Designing a minibinder for a Nif11 domain-containing protein

The target is a Nif11 domain-containing protein from Nostocales.

Target sequence: MYSKEIEEFFHTQLVKYGVDYQRAAQVAHILASGKPDELLSEKEIQIAEEVCREWLRQYKRYKHLTSLLREHKRL

Starting binder: MLSEKELQELADSFAESVPEAIESGDKEELEELKKAYEEFEEEVEEYEEENGKDLPREEAIGIIAIDMADDYLEENN

Every structure here is computed, and every effect comes from comparing predicted interfaces rather than from measurement.

What happens if the binder changes A to R at position 60 and I to L at position 64? A60 rests against the target's C52, W55 and L56, and I64 against its F9, F10, Q13 and W55.

Prediction: The modelled interface deteriorates sharply, and no reliable binding arrangement emerges. Arginine may be too large for alanine's space, though the leucine could also contribute.

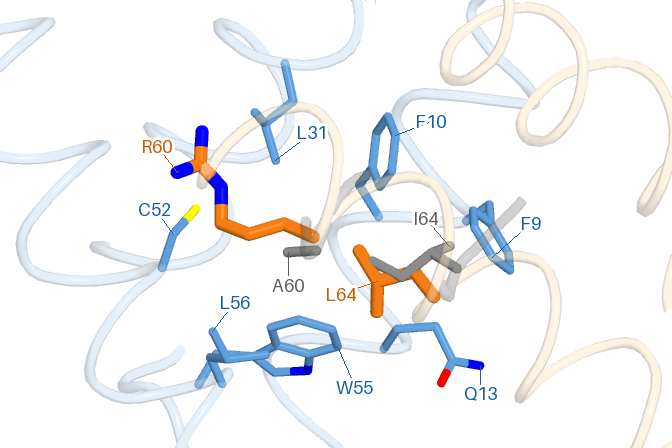
A60R and I64L near target F10, C52 and W55, with old side chains gray, new ones orange and target residues blue. Here and below, any dashes link polar atoms that lie close in one sampled model; the text follows the consensus of the predictions, so the two can differ.

How about I to W at position 64 and M to F at position 68? Both original residues touch the target's F9.

Prediction: This design comes out far behind, with no dependable placement on the target. Two bulky rings may crowd the surface around F9.

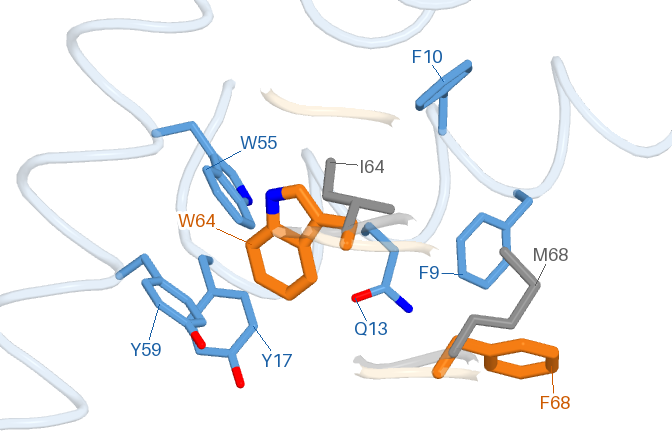
I64W and M68F, laid onto the earlier pose, near target F9 and F10.

What follows from D to S at position 54 and E to D at position 59? D54, in a loop, forms a salt bridge with target R53, while E59 pairs with target K60 and touches L56.

Prediction: The design underperforms in silico. D59 still touches L56, but both salt bridges disappear, which probably explains the decline.

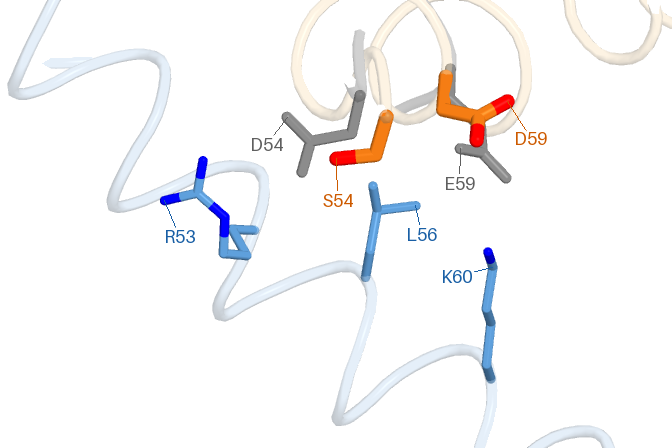
D54S and E59D with target R53, L56 and K60.

What about R to Q at position 57 and I to Y at position 63? R57 lies along the target's L31, A48, E49 and C52 and bridges to D37 and E49. I63 meets target W55 and Y59.

Prediction: This is a poorer predicted binder. Y63 additionally reaches target L56 and K60, but neutral Q57 forms no salt bridges, and binder D67 loses its hydrogen bond to target Y59. The extra packing apparently cannot compensate.

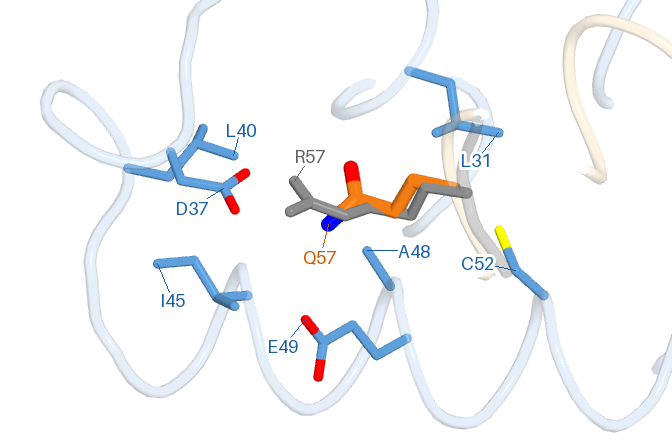
R57Q near target D37 and E49.

What if we change A to L at position 15 and D to P at position 54? A15, on the first helix, grazes target I6 and F10, and D54 pairs with target R53.

Prediction: The design is expected to be a weaker binder. L15 settles against F10, but P54 has no lasting target contact. The lost salt bridge or a stiffer loop may be responsible.

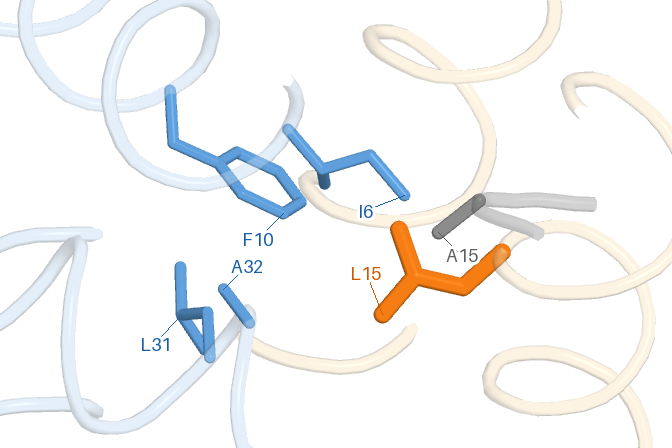
A15L near target I6 and F10.

How does the binder respond to P to K at position 56 and A to W at position 60? P56 sits against target E49, C52 and R53, with A60 also on C52.

Prediction: It underperforms badly in silico, finding no trustworthy docking arrangement. Crowding at position 60 is again plausible, although the lysine's effect cannot be separated.

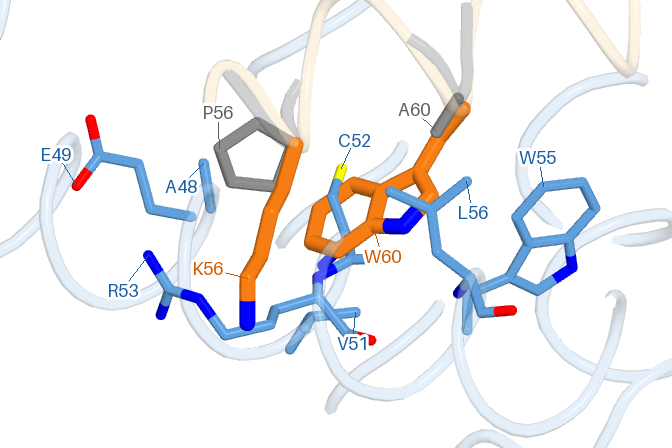
P56K and A60W, laid onto the earlier pose, near target C52, R53 and W55.

What comes of K to R at position 5 and L to A at position 55? K5 pairs with target E38, while L55 has no consistent target contact.

Prediction: The modelled interface holds about level, and neither mutation is kept. R5 preserves the charge and the salt bridge, and A55 stays off the target, though binder Q8 loses a hydrogen bond to target D37.

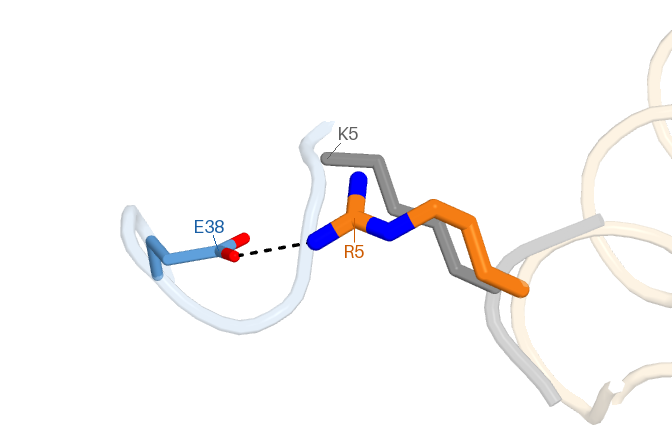
K5R beside target E38.

What about E to L at position 59 and A to L at position 60? These residues share the target's L56, and E59 also bridges to K60.

Prediction: The design falls far behind, with no credible bound structure. A lost charge pair could matter, and enlarging A60 may again prevent a close fit.

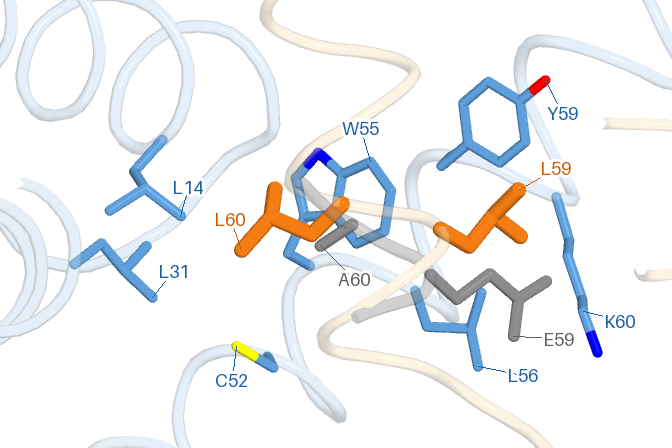
E59L and A60L near target W55, L56 and K60.

Now what of P to Y at position 56 and I to A at position 63? P56 contacts target E49, C52 and R53, and I63 covers target W55 and Y59.

Prediction: The modelled interface improves, and this becomes the working design. Y56 lies across C52, R53 and L56, while A63 retains its predecessor's partners. Binder D67 gains a salt bridge to target K16 and a hydrogen bond to Y17, although the bridge from binder D54 to R53 is lost. Together, the mutations may let the third helix seat better.

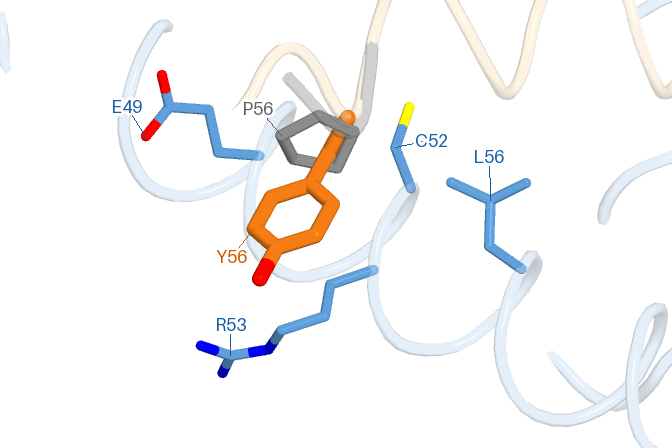
P56Y near target C52, R53 and L56.

Where do E to V at position 16 and A to G at position 60 lead? E16 has no regular partner on the target, and A60 now rests on target C52 and L56.

Prediction: The result is a much poorer predicted binder. V16 only brushes target I6, G60 scarcely reaches C52 and L56, and binder Y56 loses both those contacts. Glycine probably leaves a gap and loosens the helix.

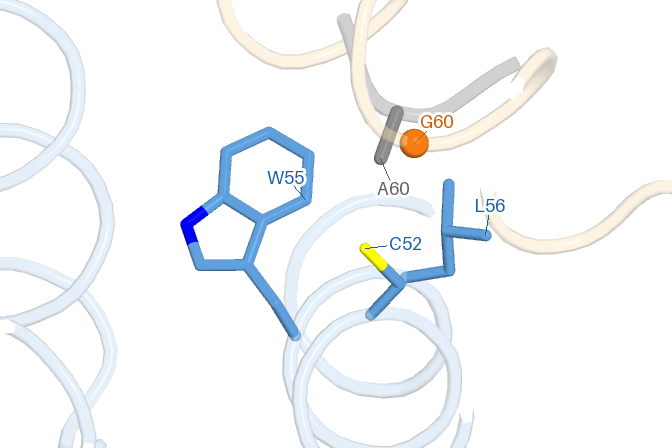
A60G near target C52 and L56.

What happens with Y to M at position 56 and R to K at position 57? Y56 spans target C52, R53 and L56, and R57 bridges to target D37 and E49.

Prediction: The design comes out behind. M56 loses C52, and K57 keeps the D37 bridge but loses E49, L31 and A48. Positive charge alone seemingly cannot replace arginine's reach and broad tip.

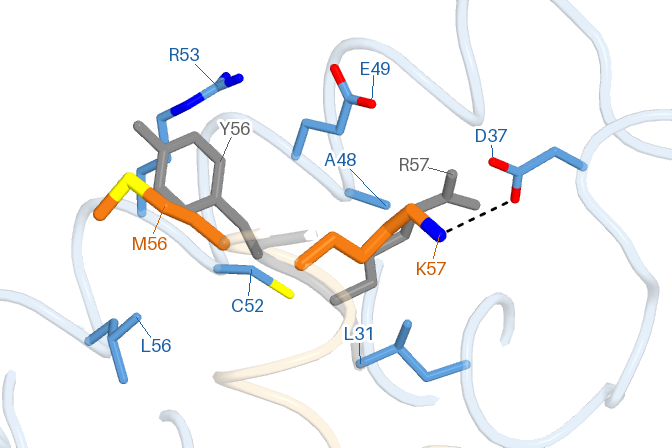
Y56M and R57K near target D37, E49 and C52.

What about E to D at position 59 and I to L at position 64? E59 pairs with target K60, and I64 nestles among target F9, F10, Q13, L14 and W55.

Prediction: The modelled interface deteriorates. D59 keeps the salt bridge this time, but L64 loses F9, and binder Y56 slips off target R53 and L56. Altered packing is a plausible cause.

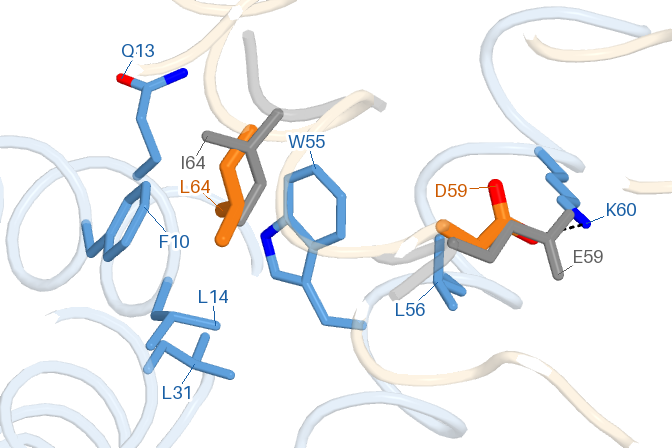
E59D and I64L near target F10, W55 and K60.

How do E to I at position 59 and D to G at position 70 fare? The original acids pair with the target's K60 and K63, respectively.

Prediction: Weaker binding is expected. I59 still touches target L56, but both bridges vanish, as does that between binder R57 and target E49. These lysines appear to favor acidic partners.

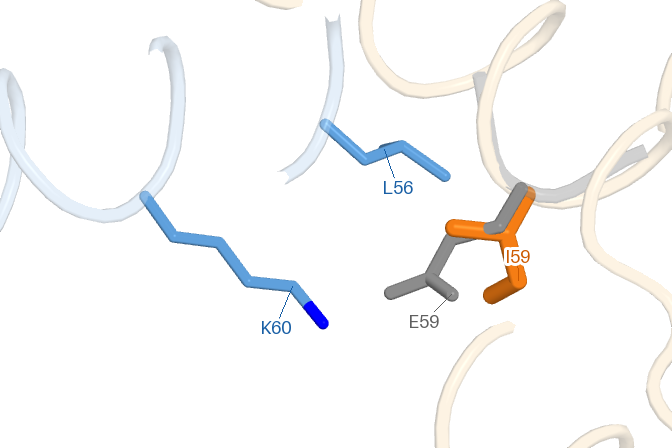
E59I with target L56 and K60.

What about E to K at position 4 and D to M at position 12? E4 sits near the like-charged target D37, and D12 makes no persistent target contact.

Prediction: This outperforms the working design in silico and replaces it. K4 only grazes D37, while M12 and binder A15 now press against target F10. Relieved repulsion and added hydrophobic contact may both help.

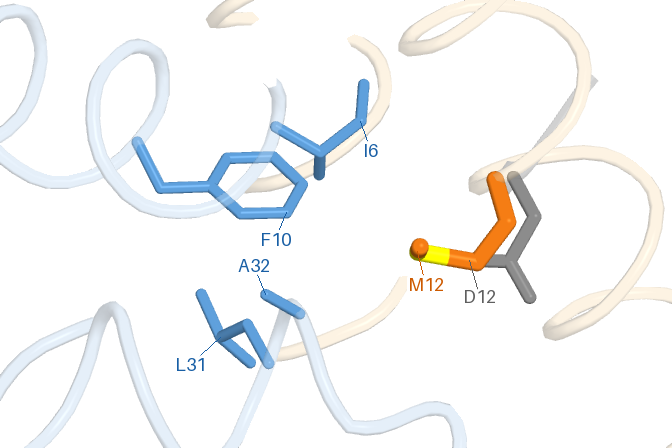
D12M near target I6 and F10.

What follows from Q to K at position 8 and I to F at position 64? Q8 hydrogen-bonds to the backbone of target K35, and I64 occupies the patch around target F10 and W55.

Prediction: The modelled interface improves greatly, and both mutations enter the working design. K8 keeps the backbone bond. F64 retains isoleucine's contacts, reaches target L31 and hydrogen-bonds to Q13 through its backbone. Binder K4 now bridges to target D37, and binder D67 bonds to Q13. The ring probably fills the patch better, though K8 may share the credit.

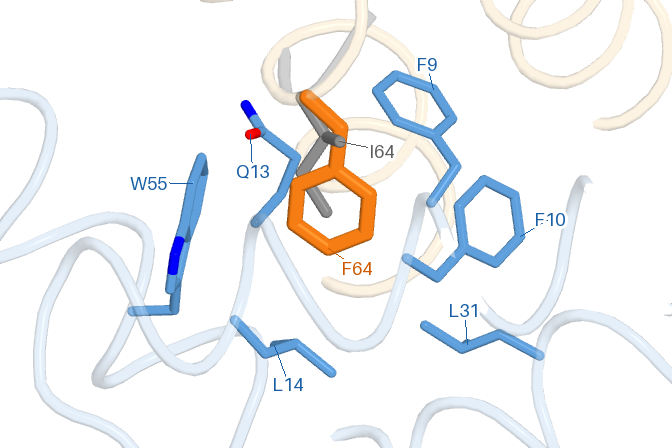
I64F among target F9, F10, L31 and W55.

And F to D at position 64 with I to L at position 66? F64 fills that largely hydrophobic patch, while I66 just brushes target Y59.

Prediction: The design is expected to be a far weaker binder. L66 remains peripheral, but D64 loses target F10, L14 and L31. A short, charged side chain likely suits this greasy site poorly.

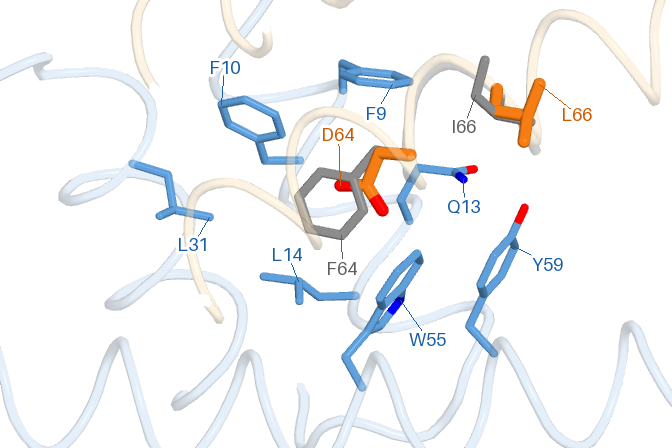
F64D and I66L near target F10, W55 and Y59.

What about D to K at position 54 and D to E at position 70? D54 now only skims target E49, and D70 pairs with target K63.

Prediction: The result is roughly a tie, so the working design stays. K54 remains marginal and E70 preserves the bridge, suggesting that either acid serves there.

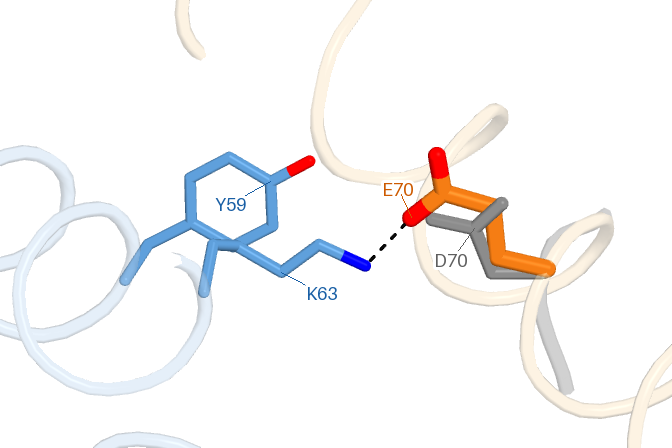
D70E near target Y59 and K63.

What happens with R to K at position 57 and F to L at position 64? R57 bridges to target D37 and E49, and F64 spans the patch from target F9 to L31.

Prediction: The design comes out far behind. K57 loses E49, while L64 loses F9, L31 and the backbone bond to Q13. Binder M12 and Y56 also shed contacts, suggesting a generally looser fit.

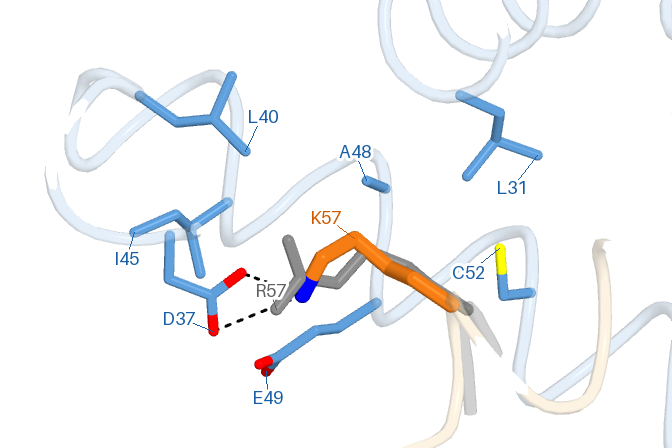
R57K near target D37 and E49.

How about F to Y at position 64 and D to E at position 67? F64 reaches target L31, and D67 hydrogen-bonds to target Q13 and Y17 and bridges to K16.

Prediction: The design underperforms heavily in silico. Y64 loses L31, both positions lose their Q13 hydrogen bonds, and binder E74 loses its bridge to target R70. The added hydroxyl may fit badly, or the longer acid may disturb the polar network.

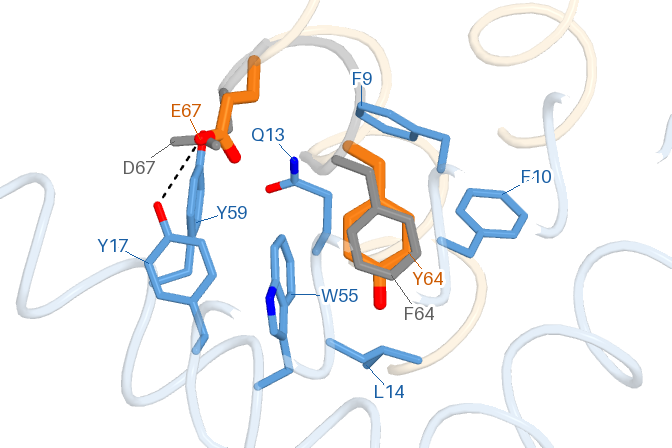
F64Y and D67E near target F10, Q13 and Y17.

The best design overall is a far better predicted binder than the start. It carries E to K at position 4, Q to K at position 8, D to M at position 12, P to Y at position 56, I to A at position 63 and I to F at position 64.

Final binder: MLSKKELKELAMSFAESVPEAIESGDKEELEELKKAYEEFEEEVEEYEEENGKDLYREEAIGAFAIDMADDYLEENN

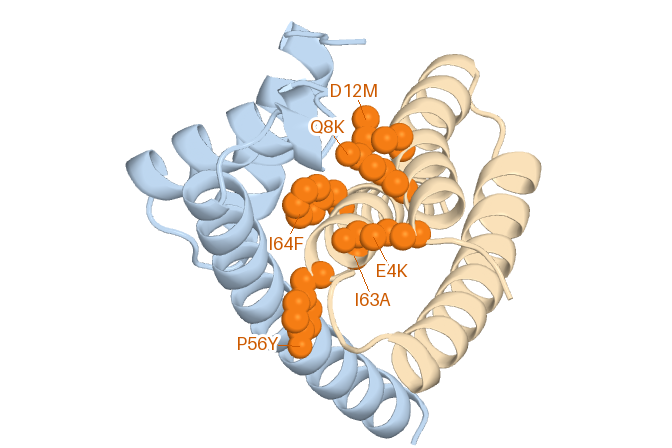
The final complex, with the target pale blue, the binder pale orange and changed side chains as orange spheres.

What, then, does this target want? Mutations come in pairs, so individual preferences are inferences, but the predictions favor a closely seated third helix. Binder F64 fills the patch formed by target F9, F10, L14, L31 and W55, with binder I61, M68 and M12 packing alongside. Small alanines suit binder positions 60 and 63, and tyrosine at 56 covers target C52, R53 and L56.

Around this core, the predictions favor complementary charges: binder R57 against target D37 and E49, binder K4 near D37, and acids at binder positions 59, 67, 70 and 74 facing target K60, K16, K63 and R70. They disfavor bulk or glycine at position 60, lysine or glutamine at 57, and replacing phenylalanine at 64 with a smaller, charged or hydroxyl-bearing side chain.